# Shaping an antibody to a Nitrobacter carrier domain

How can an antibody cover a greasy patch while accommodating the charges beside it? The target, a carrier domain-containing protein from Nitrobacter, poses this problem with a largely helical surface that mixes phenylalanine, valine and leucine with serine and acidic side chains. Every structure and binding effect described here is inferred by computation, not observed in an experiment.

Target sequence: MKDASKSEVELASLILGYLCEAAPDQAASLTVDAKILDVIDSFSFVEMFGFIEAERGAAIDLSKAGPQDLETVQSFARFLSRI

Starting antibody Fv: VH: QVQLQQSDAELVKPGASVKISCKASGYTFTKYFMHWAKQKPEQGLEWIGYIYPRKDYTKYNEKFKGKATLTADKSSSTAYMQLNSLTSEDSAVYFCKREPPFHWGQGTTLTVSS VL: DIQMTQSPASLSVSVGETVTITCRASENILDFLAWYQQKQGKSPQLLVYAASNLADGVPSRFSGSGSGTQYSLKINSLQSEDFGSYYCQHYFMPPYTFGGGTRLEIK

Predicted starting complex, target first:
């Protein structure tokens, strides 16, 4: 059982953890300002969504996401915290 | 090099079940999602679902819930798709695929014949 | 579910011509769109991802474009090896649906 609006900080940590594993060459320089699609490709980005669902044990609905929600680690974490 | 080797073609009777395998090599099997797709002869493709082997997390196209069951054996780096209660509508080529980067298995032809 | 409407279903053209294949999504898919080529009896191969990015090793005569709900694949100066079937697929949110396909044949 987990709060459906998991805090933005915890969600950002999950996202950064995924990016660090996917792009170890860039791991030391990644921050919440990182543009996700500059680090991983769009296929990896969509599979990151499945990774977050698996880690949280709860489904996530992307139907309300706009382009700016998907831009950075911070914006995506903020979007995920609202839904 | 990444390879996805699928099991051989199957000829089965209606009402039976079949389990199609997809053996992965050349990468860390548990790190990537494995997707499955169906292609009927002379027709388009349908996405069936995926499995994330690290967590045994699955997601299905609603059309295939109850029809398909996706599993993975981490010790053999093999993904499986079981298809139940087969009918002629299940006759198709079935592909496994890894994303990312994109690699497709060679396909497994299933023929359900009365 | 997001539906993909692909057109035309088939084309009969000559080597050297330029072709355009289109896909319309029933909802905004935010450029999470792939194009595949499939030869008779083979597995599909990725041509374009993220609407406009060429996959590694794909000739520059292929290009993808579009945004929102409208996307296109263009093949300039068509070569004999380009005949086959083409599919779009969105990968924005499950289910990851495909277009109905376009069979590209020699005139």
């Amino acid at each position: 059982m987990k709060d459906a609006s998991k805090s933005e900080v915890e969600l950002a940590s999950l996202i950064l953890g995924y990016l660090c594993e996917a792009a170890p060459d860039q791991a030391a320089s990644l921050t919440v300002d990182a543009k996700i699609l500059d680090v991983i490709d769009s296929f990896s980005f969509v599979e990151m969504f499945g990774f977050i669902e698996a880690e949280r044990g709860a489904a996530i609905d992307l139907s309300k996401a706009g382009p700016q929600d998907l831009e950075t680690v911070q914006s995506f974490a903020r979007f995920l915290s609202r839904i | 090099q990444v390879q996805l080797q699928q099991s051989d073609a199957e000829l089965v009777k209606p009402g039976a079940s079949v389990k199609i395998s997809c053996k992965a090599s050349g990468y860390t099997f548990t790190k990537y999602f494995m997707h499955w797709a169906k292609q009927k002869p002379e027709q388009g493709l349908e996405w069936i679902g995926y499995i994330y082997p690290r967590k045994d997390y699955t997601k299905y196209n609603e059309k295939f819930k109850g029809k398909a069951t996706l599993t993975a054996d981490k010790s053999s780096s093999t993904a499986y798709m079981q298809l139940n209660s087969l009918t002629s509508e299940d006759s198709a080529v079935y592909f496994c695929k890894r994303e990312p980067p994109f690699h497709w298995g060679q396909g497994t032809t299933l023929t359900v014949s009365s | 579910d997001i539906q993909m409407t692909q057109s035309p279903a088939s084309l009969s053209v000559s080597v050297g011509e330029t072709v355009t294949i289109t896909c319309r999504a029933s909802e905004n898919i935010l450029d999470f769109l792939a194009w595949y080529q499939q030869k008779q009896g083979k597995s599909p191969q990725l041509l374009v991802y993220a609407a406009s990015n060429l996959a590694d090793g794909v000739p520059s005569r292929f290009s993808g474009s579009g945004s929102g709900t409208q996307y296109s694949l263009k093949i300039n100066s068509l070569q004999s090896e380009d005949f086959g079937s083409y599919y779009c697929q969105h990968y924005f949110m499950p289910p990851y649906t495909f277009g109905g396909g376009t069979r590209l044949e020699i005139k």

HC and LC mark residues of the binder's heavy and light chains, and unprefixed residues belong to the target. Numbering is sequential along each chain. Each variant is built on and compared with the working design, the best one so far.

## HC Arg54→Tyr

Q: Statement: HC Arg54→Tyr would impair recognition of the target. True?

A: Not true; predicted recognition stays about steady. This CDR-H2 arginine forms a salt bridge with Glu21, whereas tyrosine only grazes Glu55. The bridge therefore seems dispensable, but the substitution offers no gain and is left behind.

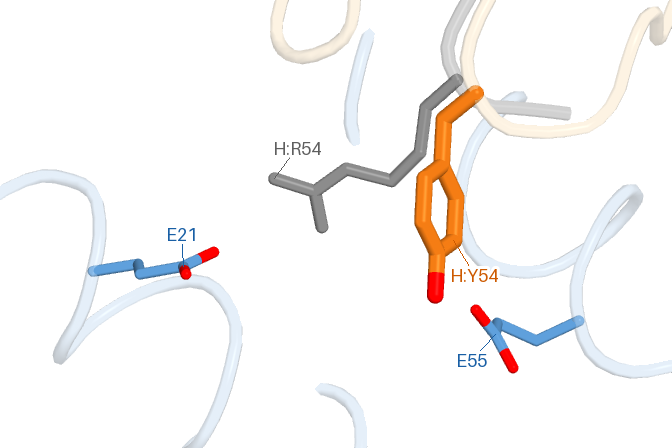
HC Arg54→Tyr near Glu21 and Glu55, with the old side chain gray, the new one orange and target residues blue. In every panel, a dashed line is a polar contact in that particular model; the text goes by what most predictions agree on, which may be fewer bonds.

## HC Glu99→Ser, HC Pro100→Leu and LC Phe92→Leu

Q: Would these three CDR3 substitutions strengthen the binder's grip?

A: No, the predicted grip is far weaker, and they are dropped. HC Ser99 trades contact with Phe43 for a hydrogen bond to Glu47. HC Leu100 keeps Phe43 but loses the proline's contacts with Ser44 and Glu47. LC Leu92 settles against Leu62, which the phenylalanine only brushed. Poorer CDR-H3 packing may outweigh these gains.

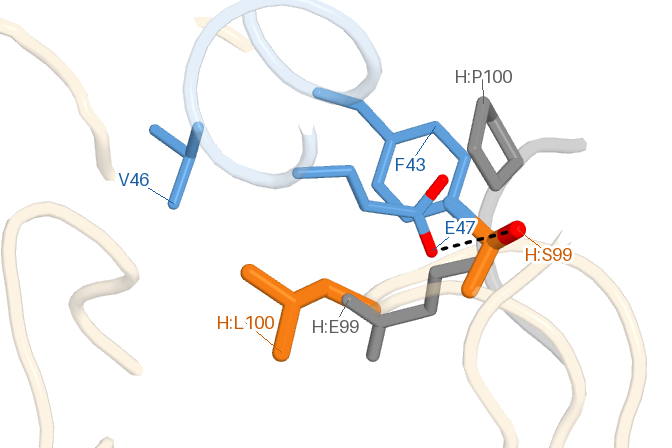
HC Glu99→Ser and HC Pro100→Leu near Phe43, Val46 and Glu47, with the old binder laid onto the new pose.

## HC Phe33→Ile and HC Glu99→Gln

Q: Could you assess whether this pair makes a better or a worse binder?

A: A much worse binder is predicted, so the working design stands. HC Phe33 in CDR-H1 ordinarily lies against Glu47 and Gly50, and HC Glu99 against Phe43. A flat ring may suit the exposed helix at a glycine better than branched isoleucine does, but the variant cannot be placed reliably, so its contacts are unknown.

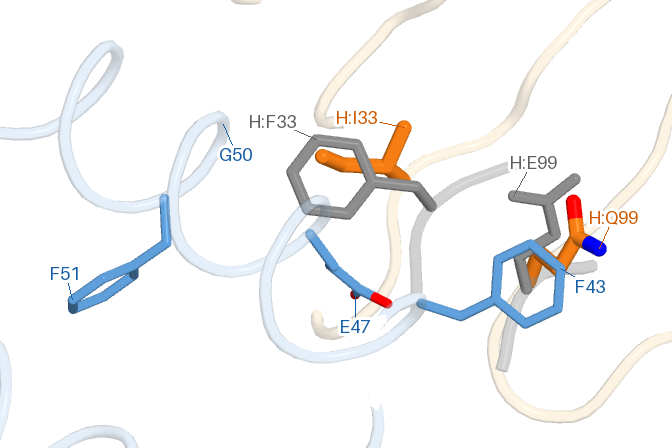
HC Phe33→Ile and HC Glu99→Gln with Phe43, Glu47, Gly50 and Phe51.

## HC Lys55→Arg

Q: HC Lys55→Arg in CDR-H2: keep or toss, binding-wise?

A: Either, as predicted binding hardly changes; the lysine stays. Both side chains rest against Ala54 and form a salt bridge with Glu55, and arginine adds some packing against that glutamate. Either positive group appears to serve.

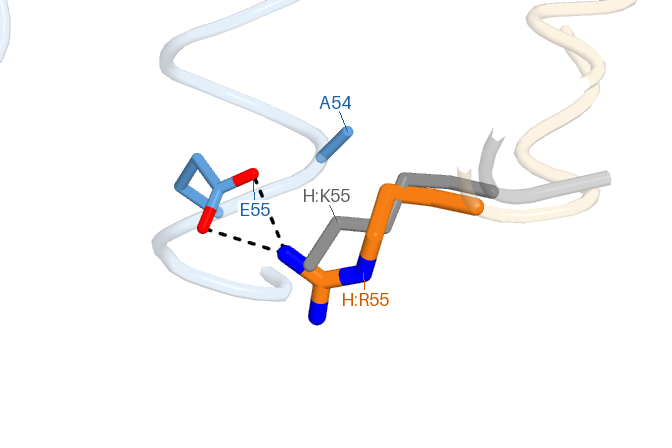
HC Lys55→Arg beside Ala54 and Glu55.

## LC Tyr49→Ile and LC Ala50→Ser

Q: Tighter or looser binding after these neighboring substitutions?

A: Tighter, by prediction, and both enter the working design. At framework position LC 49, isoleucine keeps the tyrosine's contact with Phe43 and also reaches Asp41. In CDR-L2, alanine only skims Ser42, while serine hydrogen-bonds to it. A compact nonpolar group beside a small hydroxyl plausibly matches this mixed patch, though their contributions cannot be separated.

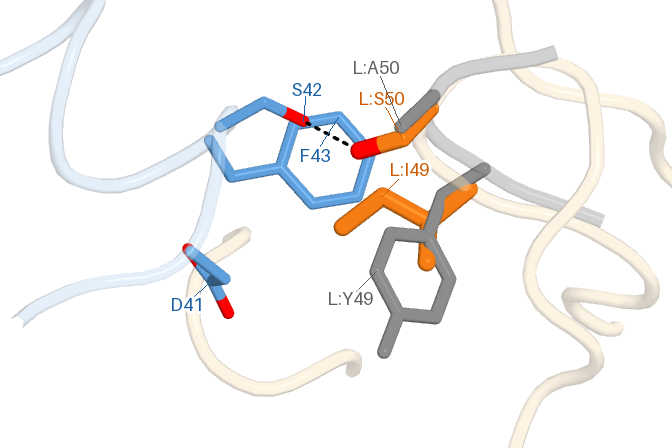
LC Tyr49→Ile and LC Ala50→Ser beside Asp41, Ser42 and Phe43.

## HC Lys31→Asn, HC Glu99→Pro and LC Phe32→Leu

Q: Statement: these three substitutions would impair recognition. True?

A: True, predicted recognition is impaired, and none is retained. HC Asn31 in CDR-H1 hydrogen-bonds to Glu21, which lysine scarcely reached, and HC Pro99 still meets Phe43. In CDR-L1, LC Phe32 spans Ser42, Phe45, Val46 and Leu70, while leucine here keeps only Val46. HC Arg54 also loses its salt bridge. With changes so widespread, no single substitution can be blamed.

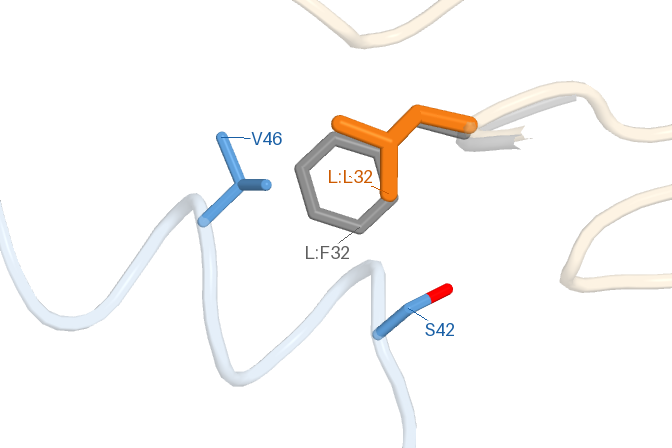
LC Phe32→Leu near Ser42 and Val46, with the old binder laid onto the new pose.

## HC Tyr52→Phe, LC Leu30→Trp and LC Ile49→Leu

Q: Would this trio strengthen how the binder grips the target?

A: No, it greatly weakens the modelled grip and is discarded. HC Phe52 in CDR-H2 keeps Phe51 but loses Ala54. LC Trp30 in CDR-L1, despite its bulk, holds only Pro67, where leucine also reached Gly66 and Leu70. LC Leu49 preserves the contacts with Asp41 and Phe43. HC Glu99 now sits close to Glu47, so charge repulsion may compound the lost packing.

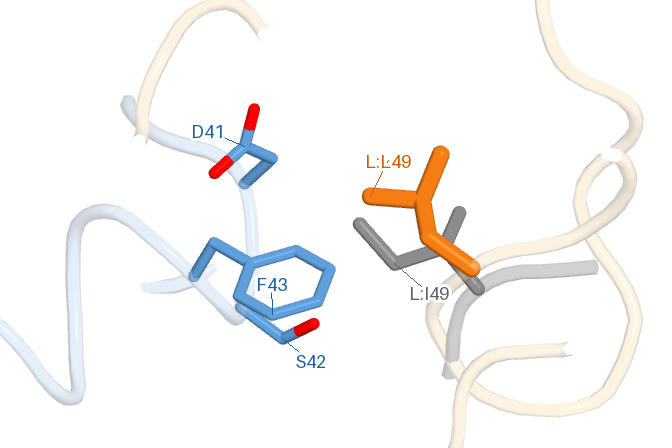
LC Ile49→Leu beside Asp41, Ser42 and Phe43.

## HC Pro100→Lys, LC Tyr91→Leu and LC Phe92→Trp

Q: Do these CDR3 substitutions make a better or a worse binder?

A: A better binder is predicted, and all three are carried forward. HC Lys100 gives up Ser44 and Glu47 but stays against Phe43 and forms a salt bridge with Asp41. LC Leu91 loses the tyrosine's hydrogen bond to Ser42 while still touching Ser42, Phe43 and Val46.

LC Trp92 extends beyond the phenylalanine's partner, Leu62, to Phe45, Ala65 and Leu70. Its broad ring on a nonpolar patch and the new charge pair are both plausible sources of the gain.

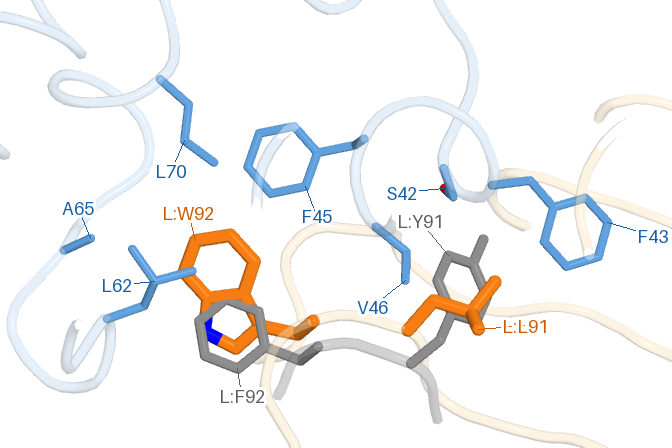
LC Tyr91→Leu and LC Phe92→Trp among Ser42, Phe43, Phe45, Val46, Leu62, Ala65 and Leu70.

## HC Tyr52→Ile, LC Phe32→Ile and LC Leu91→Gln

Q: These three together: keep or toss, binding-wise?

A: Toss; predicted binding worsens sharply. HC Ile52 only brushes Phe51 and Ala54, where tyrosine sat firmly. LC Ile32 retains Leu37, Ser42 and Phe45 but not Leu70. LC Gln91 hydrogen-bonds to Ser42, yet puts a polar amide against Phe43 and Val46. That mismatch, or the missing CDR-H2 ring, could account for the decline.

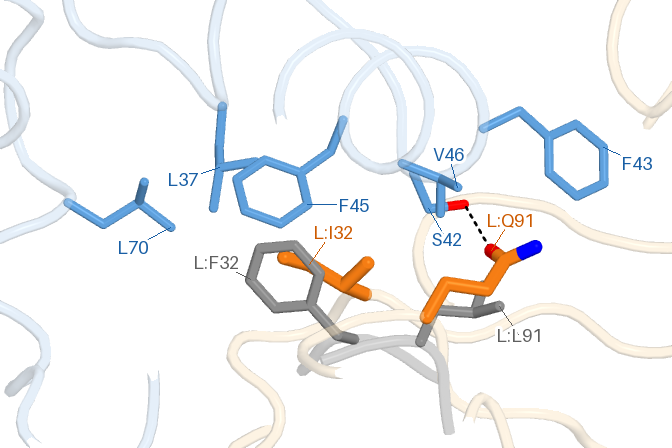
LC Phe32→Ile and LC Leu91→Gln among Leu37, Ser42, Phe43, Phe45, Val46 and Leu70.

## HC Tyr57→Lys and LC Phe32→Tyr

Q: Tighter or looser binding after this pair?

A: Far looser in the prediction, which yields no trustworthy arrangement of the complex. The working design keeps HC Tyr57 in CDR-H2, which hydrogen-bonds to Glu53 and lies along Glu53 and Ala54. Lysine complements the acid but lacks the ring. LC Tyr32 brings a hydroxyl to a position bordered by Leu37, Phe45 and Leu70, where it may be poorly accommodated.

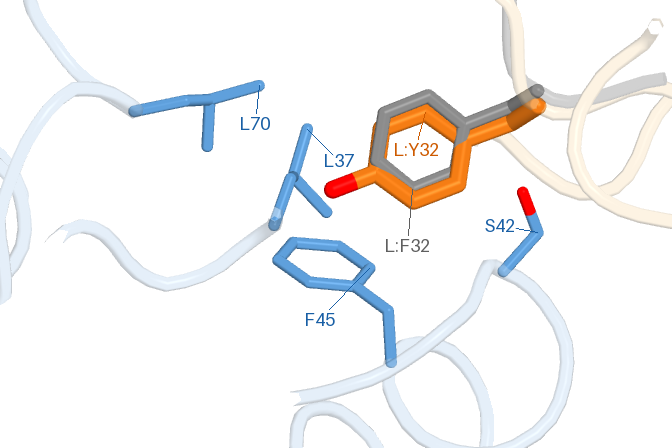
LC Phe32→Tyr near Leu37, Ser42, Phe45 and Leu70, with the variant laid onto the earlier design's pose.

## HC Phe33→His, HC Tyr57→Phe and LC Leu30→Trp

Q: Statement: these three substitutions would impair recognition. True?

A: True, and severely so in the model; they are set aside. HC His33 keeps the phenylalanine's contacts and adds hydrogen bonds to Glu47 and the Gly50 backbone. HC Phe57 stays against Glu53 and Ala54 but cannot hydrogen-bond to Glu53. LC Trp30, like leucine, touches Pro67. The contacts do not readily explain so large a loss, although new hydrogen bonds must always repay the cost of displacing water.

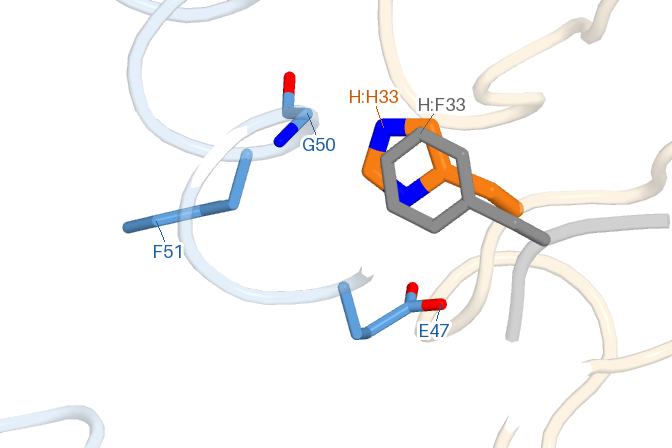
HC Phe33→His beside Glu47, Gly50 and Phe51.

## HC Lys100→Ile, LC Phe32→Tyr and LC Leu33→Ile

Q: Would these substitutions strengthen the grip?

A: No, the computed grip is much weaker and the variant's position is uncertain, so it is not adopted. HC Ile100 has no charge to pair with Asp41. LC Leu33 in CDR-L1 was only marginally in contact with Ser42. Both variants with LC Tyr32 lack a dependable pose, which casts suspicion on its hydroxyl without isolating it.

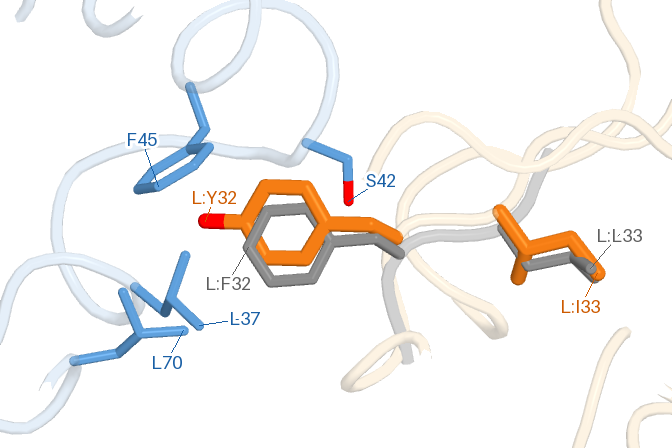
LC Phe32→Tyr and LC Leu33→Ile near Leu37, Ser42, Phe45 and Leu70, with the variant laid onto the earlier design's pose.

## HC Lys59→Ala and HC Glu99→Arg

Q: Could you judge whether this pair makes a better or a worse binder?

A: A far worse binder is expected, and neither substitution is kept. HC Ala59 in CDR-H2 makes no lasting contact, giving up the lysine's salt bridge with Glu53, and HC Tyr57 loses its hydrogen bond to the same glutamate. HC Arg99 touches Val46 as well as Phe43 but gains no salt bridge. Abandoning Glu53 is one likely cost, and reversing the charge at HC 99 may be another.

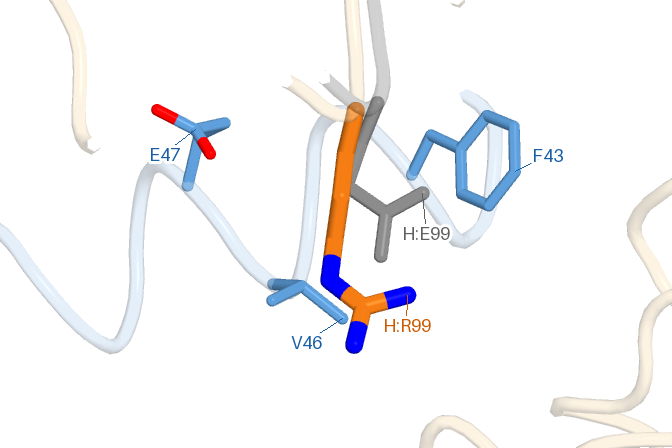
HC Glu99→Arg near Phe43, Val46 and Glu47.

## HC Phe102→Thr, LC Ser50→Ala and LC Leu91→Tyr

Q: This combination: keep or toss, binding-wise?

A: Either; predicted binding is about the same, so the working design is unchanged. HC Thr102 in CDR-H3 largely withdraws from Phe43, and LC Ala50 gives up hydrogen bonding to Ser42, while LC Tyr91 regains it. Elsewhere, the Asp41 salt bridge disappears and the one from HC Arg54 to Glu21 returns. Gains and losses may simply cancel.

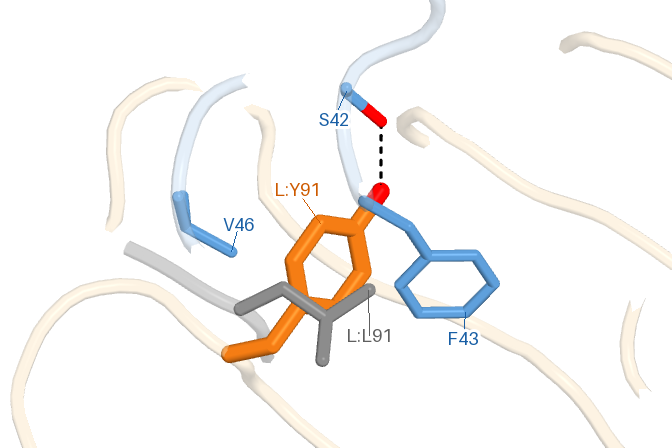
LC Leu91→Tyr beside Ser42, Phe43 and Val46.

## LC Tyr96→Val

Q: Tighter or looser binding after LC Tyr96→Val in CDR-L3?

A: Much looser, the model predicts, so the tyrosine stays. Its ring rests on Val46, which the shorter valine hardly reaches. Contacts with Ala54 and the Ser42 backbone also slip elsewhere. Since this substitution stands alone, the loss can be assigned to it, probably because it leaves a gap over Val46.

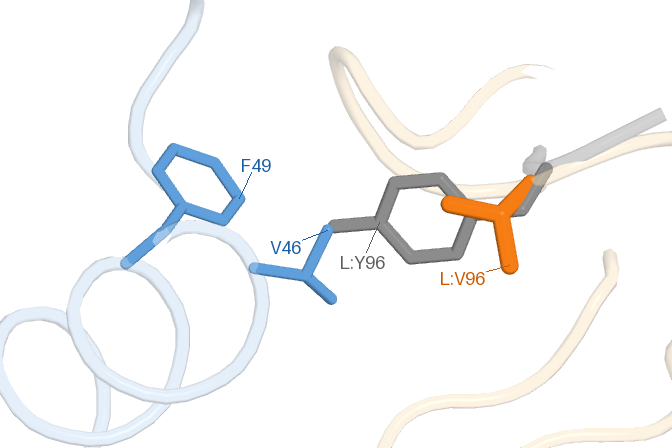
LC Tyr96→Val near Val46 and Phe49.

## LC Phe32→Leu

Q: Statement: LC Phe32→Leu on its own would impair recognition. True?

A: Not true; predicted recognition improves, and the leucine is adopted. It keeps Leu37, Ser42 and Phe45, while LC Leu30 takes over Leu70. HC Lys100 gains a hydrogen bond to Ser44, and the LC Ser50 backbone gains one to Ser42.

The smaller side chain may let its neighbors settle closer. Size is not the whole story, however, since similar contacts appeared in the poorly faring LC Ile32 variant. Leucine itself was part of an earlier setback, with other substitutions and before LC Trp92 arrived, so context seems to matter.

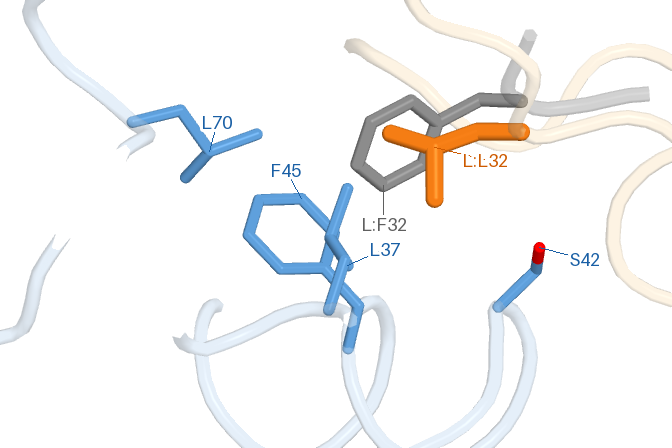
LC Phe32→Leu among Leu37, Ser42, Phe45 and Leu70.

## The resulting design

The best design overall carries HC Pro100→Lys with LC Phe32→Leu, Tyr49→Ile, Ala50→Ser, Tyr91→Leu and Phe92→Trp. It is predicted to bind far better than the starting antibody, with a confidently modelled interface.

Its sequence: VH: QVQLQQSDAELVKPGASVKISCKASGYTFTKYFMHWAKQKPEQGLEWIGYIYPRKDYTKYNEKFKGKATLTADKSSSTAYMQLNSLTSEDSAVYFCKREKPFHWGQGTTLTVSS VL: DIQMTQSPASLSVSVGETVTITCRASENILDLLAWYQQKQGKSPQLLVISASNLADGVPSRFSGSGSGTQYSLKINSLQSEDFGSYYCQHLWMPPYTFGGGTRLEIK

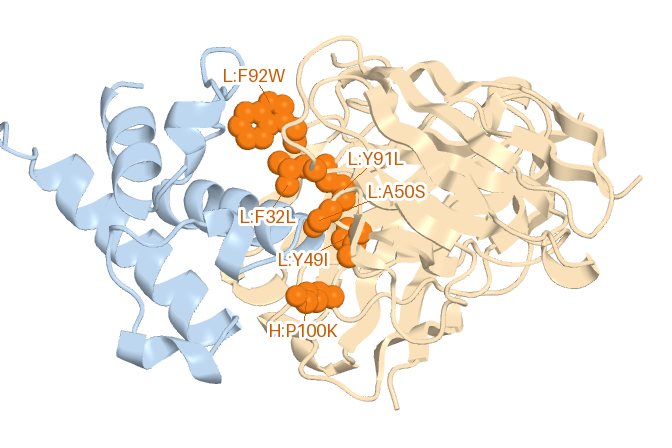
The whole final complex, with the target pale blue, the binder pale orange and side chains that differ from the start as orange spheres.

## What this target wants from a binder

The predictions favor nonpolar cover over Phe43, Phe45, Val46, Leu62 and Leu70. The clearest evidence supports tyrosine over valine at LC 96 and, in this setting, leucine over phenylalanine at LC 32. Isoleucine at LC 49 and a broad tryptophan at LC 92 arrived in favorable combinations, and LC 91 appears to accept leucine or tyrosine.

Around that patch, they favor matched polar partners: lysine at HC 100 for Asp41, serine at LC 50 for Ser42, lysine or arginine at HC 55 for Glu55, and HC Tyr57 with HC Lys59 for Glu53. The HC Arg54 bridge to Glu21 looks optional.

They argue against tyrosine at LC 32, tryptophan at LC 30 and replacing HC Phe33, HC Tyr52 or HC Glu99, although each was tried only alongside other substitutions. Above all, they discourage shortening the side chain over Val46 or assuming that an extra hydrogen bond makes up for lost packing.